# Tuning a minibinder against S-adenosylmethionine decarboxylase

The target, S-adenosylmethionine decarboxylase proenzyme: MHALGTHLLVELKDCQNERLNDVSFIRQAMLDAALEAKATIVDERFHEFSPFGVSGVVVIAESHLTIHTWPEYRYAAVDIFTCGDTLKPEVAALHLANSFLSKNPSIHEVKRGIIGIQNEKVPHKTTGTETENSPEEKGKTQSDERSKDFEVVY

The starting design, a 90-residue minibinder: GFHYLNVSDETFRRMVRILKKNKREGARVLGRLYEENGNIYLKVTLRDKDGNVYGKKEVAEDLKEEFKDEYDVFSLEFSEYVLVRFKKKQ

The two are predicted to dock like this:
Amino acid sequence: MHALGTHLLVELKDCQNERLNDVSFIRQAMLDAALEAKATIVDERFHEFSPFGVSGVVVIAESHLTIHTWPEYRYAAVDIFTCGDTLKPEVAALHLANSFLSKNPSIHEVKRGIIGIQNEKVPHKTTGTETENSPEEKGKTQSDERSKDFEVVY
Amino acid sequence: GFHYLNVSDETFRRMVRILKKNKREGARVLGRLYEENGNIYLKVTLRDKDGNVYGKKEVAEDLKEEFKDEYDVFSLEFSEYVLVRFKKKQ
């Protein structure tokens, strides 16, 4: 089943600082998370609520990241929506959990854009086993040279 | 194997040993080891013979204990996998 994008629904619970009401800190944390996920930032907008709370969005070339904070409950809701195979939304989620010192984060991953596109080639279960060095590995594109997929088989 | 990650063969074997310790009979345990922003990430998916996700917390705890002297190890449980970040100690 092929999906156009991956949507991470991030619950940042039990945050242990006052960073959830600091719009400058929140903006920077969101921009840094996008950059660490290898996103190309297009635009961003952050709004402070009275007496407290921040809502913000970072528009990226492939989709968006959003946040809404409830400092009074030490909680933030974060959305990370990414399309394509090159982005690392999980790295952005980890960055934000760390930035807000969340002690009890939880994340739900949802695949979106399942609209009848035919399956593309998908690696079989043999990926992740020990791989021999070969000239074919030199012919691969830069996109996968810094990763190793494997399966624990015995 | 060819080493294009900043992870030694010994470190990789230790990671695999921990994953194998947590592998149930008939289960599939998949890993993706990658480097990003100077940190090493291990994405681990564990599914039992019925396809149910299991063992995320246990794997993360075992990895933290195994590597505590060499890395600051941080983990985050996702619905379908656990992500473990290994940051070299300063």
């Amino acid at each position: 089943m092929h999906a156009l994008g991956t949507h991470l629904l991030v619950e940042l619970k039990d945050c242990q600082n006052e960073r959830l009401n600091d719009v400058s800190f929140i903006r920077q944390a969101m921009l840094d998370a996008a950059l660490e996920a290898k996103a190309t930032i297009v635009d961003e907008r952050f709004h402070e609520f009275s007496p407290f709370g921040v809502s913000g969005v970072v528009v990226i070339a492939e989709s968006h990241l959003t946040i809404h904070t409830w400092p009074e409950y030490r909680y933030a809701a974060v959305d990370i929506f990414t399309c394509g195979d090159t982005l690392k939304p999980e790295v952005a989620a980890l960055h934000l959990a760390n930035s807000f010192l969340s002690k009890n984060p939880s994340i739900h991953e949802v695949k979106r854009g399942i609209i009848g596109i035919q399956n593309e080639k998908v690696p079989h279960k043999t990926t992740g086993t020990e791989t021999e060095n070969s000239p074919e590995e030199k012919g691969k594109t830069q996109s996968d040279e810094r990763s190793k997929d494997f399966e624990v088989v015995y | 194997g060819f080493h294009y990650l900043n992870v030694s063969d010994e470190t990789f074997r230790r990671m695999v040993r921990i994953l194998k310790k947590n592998k149930r009979e008939g289960a599939r345990v998949l890993g993706r080891l990658y480097e990003e922003n100077g940190n090493i990430y291990l994405k681990v998916t564990l599914r039992d013979k019925d396809g149910n996700v299991y063992g995320k917390k246990e794997v993360a705890e075992d990895l933290k204990e195994e590597f505590k002297d060499e890395y600051d190890v941080f983990s985050l449980e996702f619905s379908e996998y656990v992500l473990v970040r290994f940051k070299k100690k300063q």

The binder's first strand pairs with the target's tail, from target R146 to V152, and its first helix covers target F150 and V152. Its other strands rest against target I107 and the helix bearing target E90, V91 and L94.

All structures and binding outcomes here are computer predictions, not measurements. Each trial modifies the best design so far, called the parent sequence. Residues belong to the binder unless labelled as the target's.

## Trial 1: K20->R

Computed binding holds steady, and the change is not kept. On the first helix, arginine touches target V152 and Y154 just as lysine does. It adds a hydrogen bond to the backbone of target Y154, with no evident benefit.

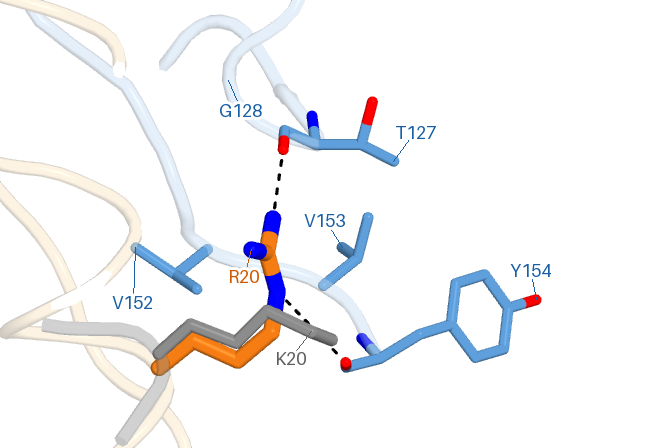
K20->R beside target V152 and Y154, with the old side chain gray, the new one orange and target residues blue. These views use one predicted model apiece and draw its polar contacts as dashes; the text goes by what most predictions agree on, which may be fewer bonds.

## Trial 2: R28->D/F78->R

The pair scores far below the parent sequence, and no reliable bound structure emerges. In the parent, R28 forms a salt bridge with target E151, while F78, on the third strand, nestles against target L8, E90 and I107. Aspartate could repel the glutamate, and arginine would bring charge into a largely greasy patch. Either might be responsible.

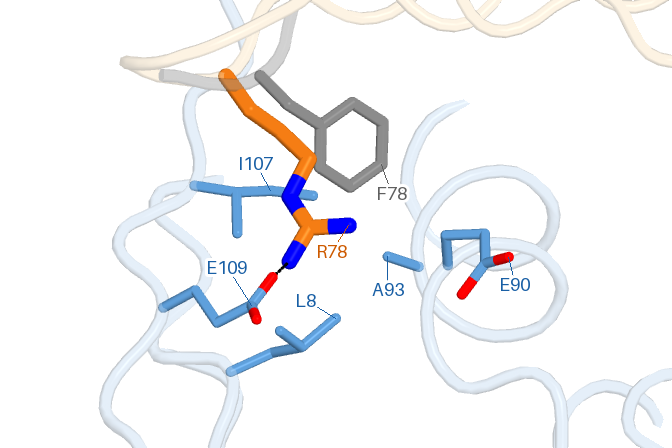
F78->R near target L8, E90 and I107.

## Trial 3: K23->R

Predicted binding barely moves, so lysine stays. In the loop after the first helix, K23 touches target V152 and V153. Arginine touches target V152 and Y154 and hydrogen-bonds to the former's backbone. The two long, positive side chains seem interchangeable.

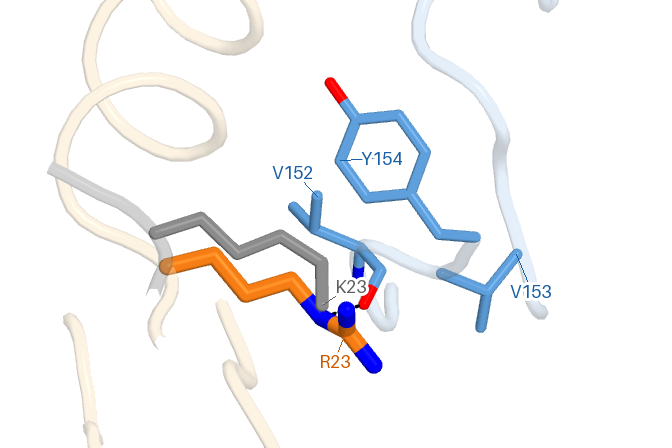
K23->R beside target V152, V153 and Y154.

## Trial 4: L30->P/E35->W/Y41->L

This combination scores level with the parent sequence and is set aside. On the first strand, proline loosens the contact with target E151, while tryptophan keeps the backbone bond to target R146 and adds packing. On the second strand, leucine only grazes target V91, where tyrosine packs. Gains and losses may cancel.

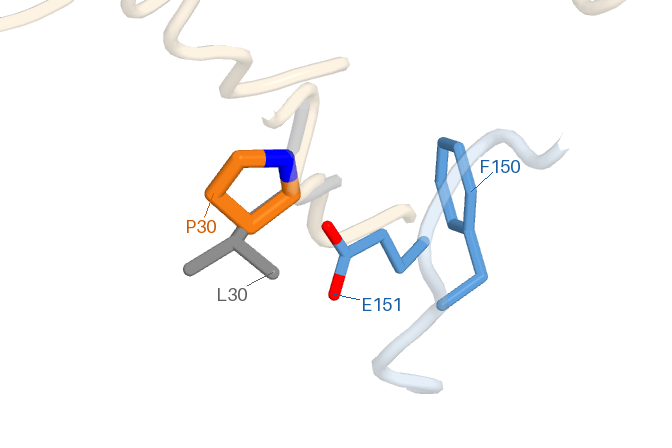
L30->P beside target F150 and E151.

## Trial 5: Y4->V/R32->H

Computed binding goes up, and both changes enter the parent sequence. Loop position 4 only brushes the target's tail with either residue. On the first strand, histidine replaces arginine's salt bridge to target D149 with a hydrogen bond. The contacts offer no clear explanation for the gain.

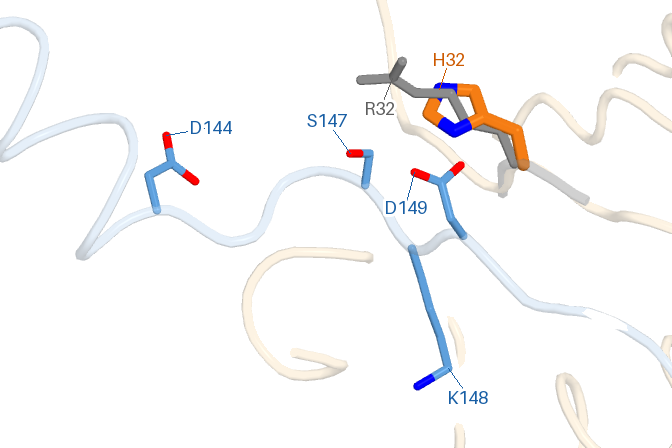
R32->H near target S147, K148 and D149.

## Trial 6: E36->I

The variant scores far above the parent sequence and replaces it. At the end of the first strand, isoleucine gives up a salt bridge to target K38 but still packs against target K38 and K88, and now also touches target E36. The side chain of that target glutamate gains hydrogen bonds from binder N37, N39 and Y41. Removing a nearby negative charge plausibly lets it settle among these partners.

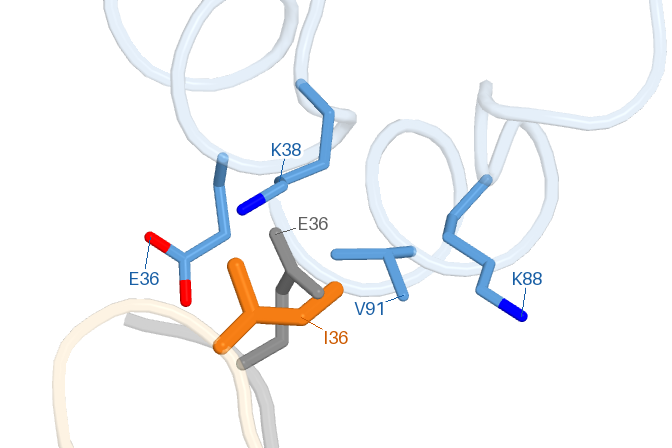
Binder E36->I among target E36, K38, K88 and V91.

## Trial 7: G31->N/F78->V

Computed binding goes down, and the pair is dropped. Asparagine preserves the first strand's backbone bond to target F150 and adds contacts there. The smaller valine keeps target I107 but loses target E90. Farther away, N39 and Y41 lose their bonds to target E36. Neither change can be singled out.

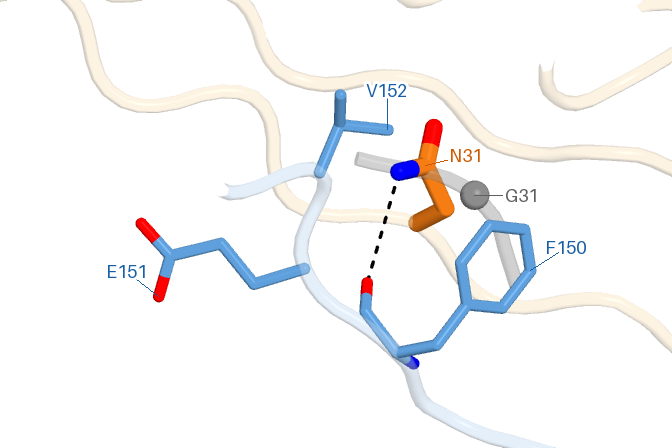
G31->N beside target F150, E151 and V152.

## Trial 8: K23->A

Alanine scores below the parent sequence and is not adopted. Lysine here touches target V152 and Y154, but alanine reaches only the latter. Although the loop gains backbone bonds to target Y154, binder L19, K20 and V29 all lose their packing on target V152. A large side chain may help hold the tail in place.

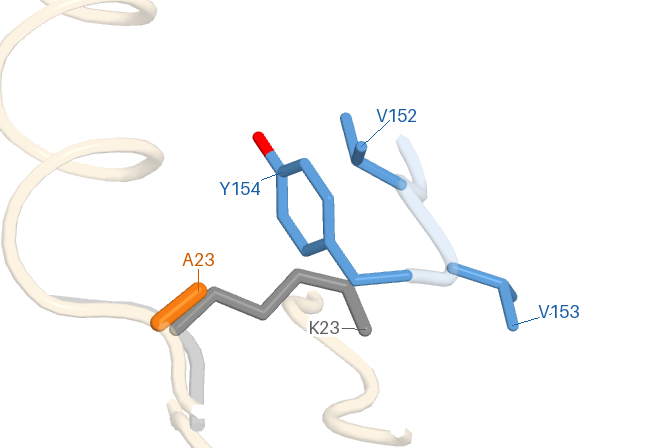
K23->A beside target V152 and Y154.

## Trial 9: K20->Q/E35->Y/Y81->A

Predicted binding falls sharply, so the parent sequence stands. Glutamine adds contact with target Y154, tyrosine retains the backbone bond to target R146, and alanine removes the fourth strand's faint touch on target E90. These modest shifts hardly explain the fall, though F12, Y34 and I36 also lose some packing.

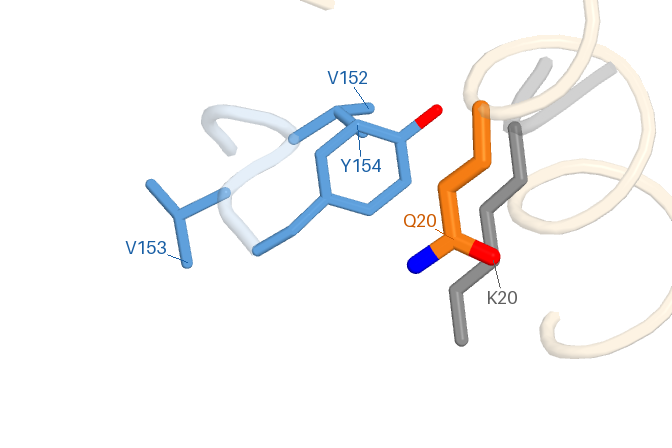
K20->Q beside target V152 and Y154.

## Trial 10: K23->W

Tryptophan leaves computed binding essentially unchanged and is not retained. Like alanine, it touches only target Y154, but this time the neighbouring residues keep their hold on target V152. That suggests size matters more than charge at this position.

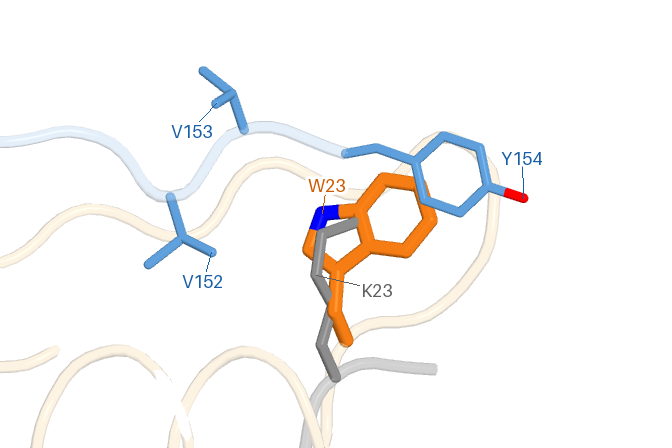
K23->W beside target V152 and Y154.

## Trial 11: L83->Y

This single change scores far below the parent sequence and is discarded. From the fourth strand, leucine fits against target E90, V91 and L94, whereas tyrosine reaches only target E90. Binder Y34 also loses target K88 and V91. The longer, rigid ring probably fits this helix face poorly and disturbs the surrounding packing.

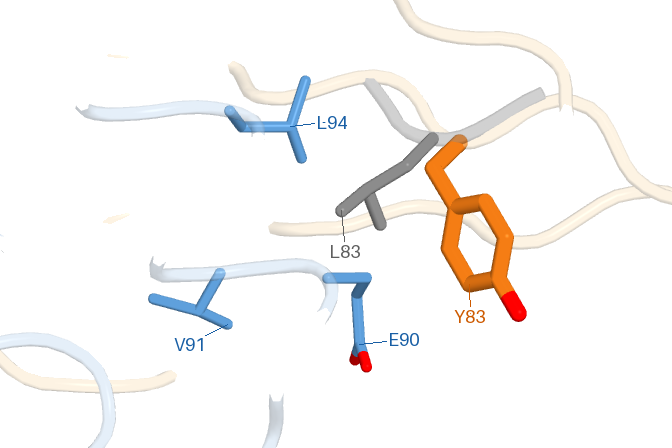
L83->Y against target E90, V91 and L94.

## Trial 12: E35->H

Computed binding declines, so glutamate remains. The backbone hydrogen bond to target R146 disappears, leaving histidine barely in contact. Losing a negative charge beside arginine might contribute, but tryptophan and tyrosine both kept that bond in earlier combinations, so charge alone cannot explain it.

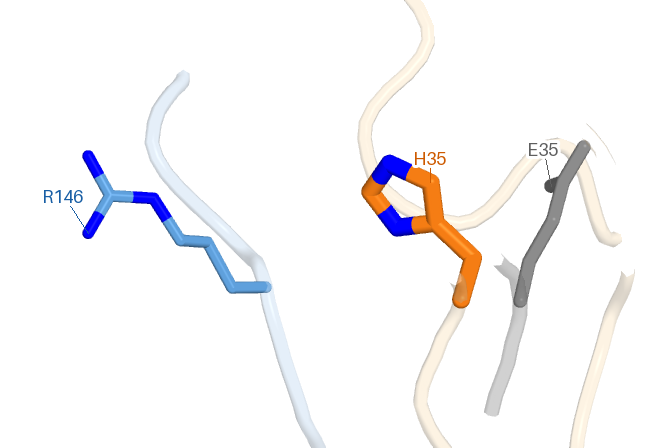
E35->H beside target R146.

## Trial 13: H3->I/K23->W

The pair scores about even with the parent sequence, which stays. Near the binder's N-terminus, isoleucine skims target E145 and S147, where histidine has no lasting contact. Tryptophan again touches target Y154. Since it was neutral alone, isoleucine appears to add little.

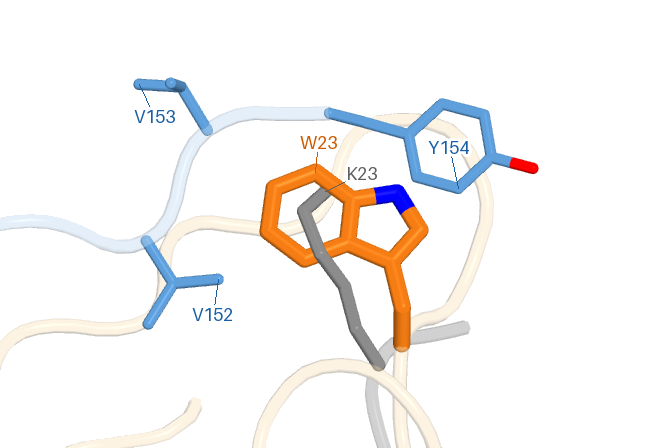
K23->W near target V152, V153 and Y154.

## Trial 14: K20->H/I36->L/F78->Y

Computed binding drops steeply, and none of these is kept. Histidine adds contact with target Y154, and tyrosine gains packing and a hydrogen bond to the backbone of target E90. Leucine, however, trades target E36 for target V91, and N39 and Y41 lose their bonds to that glutamate. This loss may outweigh the additions, though the changes were not tested separately.

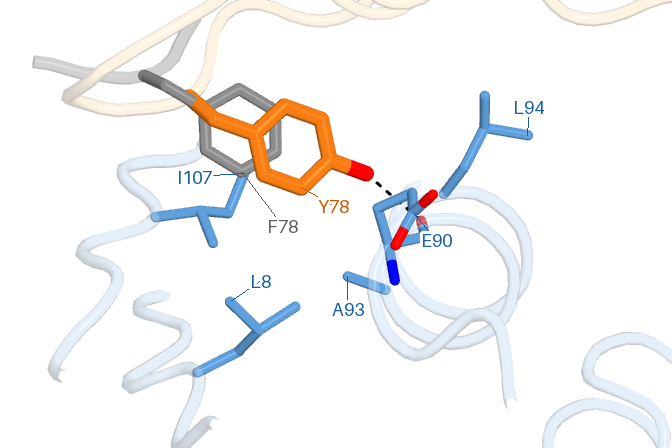
F78->Y among target L8, E90, A93 and I107.

## Trial 15: H32->R/L33->K/F74->V

The trio scores above the parent sequence and takes its place. Arginine restores the salt bridge to target D149, and lysine maintains the backbone bond to target K148. On the third strand, valine keeps target L94 while giving up target A97 and N98. Elsewhere, Y41 gains target L94 and K43 forms a salt bridge with target E90. The smaller valine might let the sheet settle differently, but the credit cannot be divided.

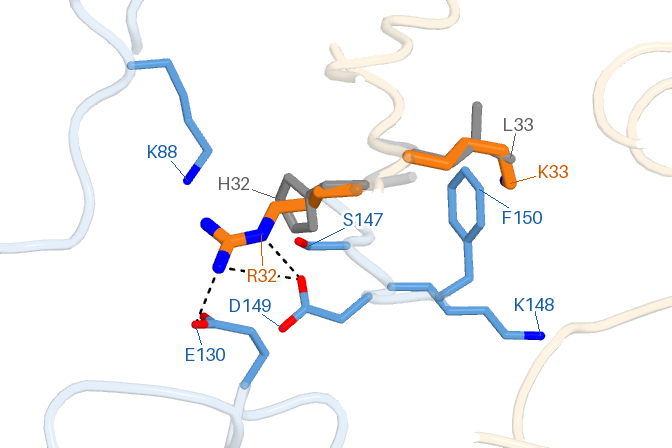
H32->R/L33->K near target K148, D149 and F150.

## Trial 16: K33->F/Y41->H/E77->R

Predicted binding goes down a long way, and the parent sequence is retained. Phenylalanine adds packing on target F150. Histidine loses tyrosine's hydrogen bond to target E36 and most of its contact with the target helix. On the third strand, arginine gains bonds to target N104 and I107 but sits near the like charge of target K13. The lost tyrosine contacts and this repulsion are both plausible costs.

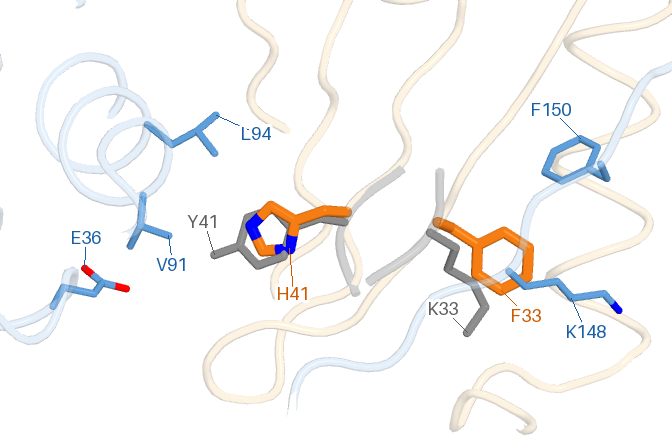
K33->F/Y41->H with target E36, V91, L94 and F150.

## Trial 17: Y34->F

Computed binding stays about the same, so tyrosine is kept. Phenylalanine preserves the first strand's packing on target K88, V91 and S147 but cannot hydrogen-bond to target E90. The hydroxyl appears dispensable.

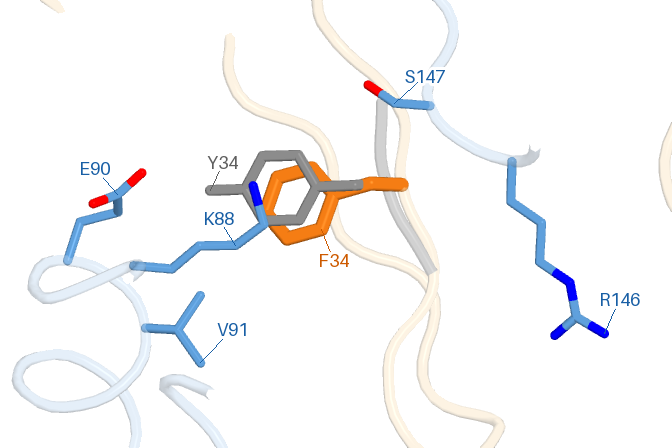
Y34->F among target K88, E90, V91 and S147.

## Trial 18: N6->V/L76->V/Y81->H

The variant scores far below the parent sequence and is dropped, with no dependable pose to inspect. In the parent, loop residue N6 has no stable contact, Y81 touches target E90, and L76 reaches from the third strand to target A93, L94, P105 and I107. Shortening that leucine could leave a hydrophobic gap, though this is only an inference.

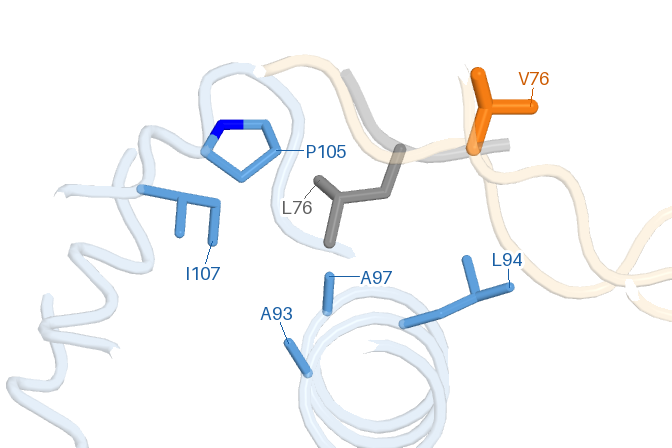
L76->V overlaid on the parent's pose, near target A93, L94, P105 and I107.

## What this target wants

The best design comes from trial 15 and scores far above the start in predicted binding. It carries Y4->V/L33->K/E36->I/F74->V, with position 32 back at arginine.

Its sequence: GFHVLNVSDETFRRMVRILKKNKREGARVLGRKYEINGNIYLKVTLRDKDGNVYGKKEVAEDLKEEFKDEYDVVSLEFSEYVLVRFKKKQ

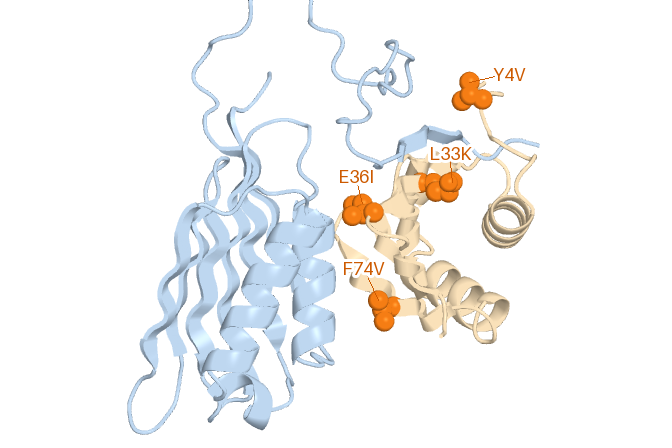
The final complex, with the target pale blue, the binder pale orange and side chains that differ from the start as orange spheres.

The predictions favor a binder strand that pairs with the target's tail through the backbones of positions 29, 31, 33 and 35. Alongside it, F12, L19 and L42 cover target F150, while R28, R32 and E35 meet opposite charges. Position 23 appears to need a large side chain, and position 34 does equally well with either aromatic ring tried.

The clearest single gain comes from isoleucine at binder position 36, which leaves target E36 hydrogen-bonded to N37, N39 and Y41. Against the target helix and target I107, the predictions favor hydrophobic residues of the right shape: L83 and, on evidence from combined changes only, L76 and F78.

They argue against glutamate at 36, tyrosine at 83, alanine at 23 and histidine at 35. Extra contacts at the tip of the target's tail bring no predicted gain in these trials.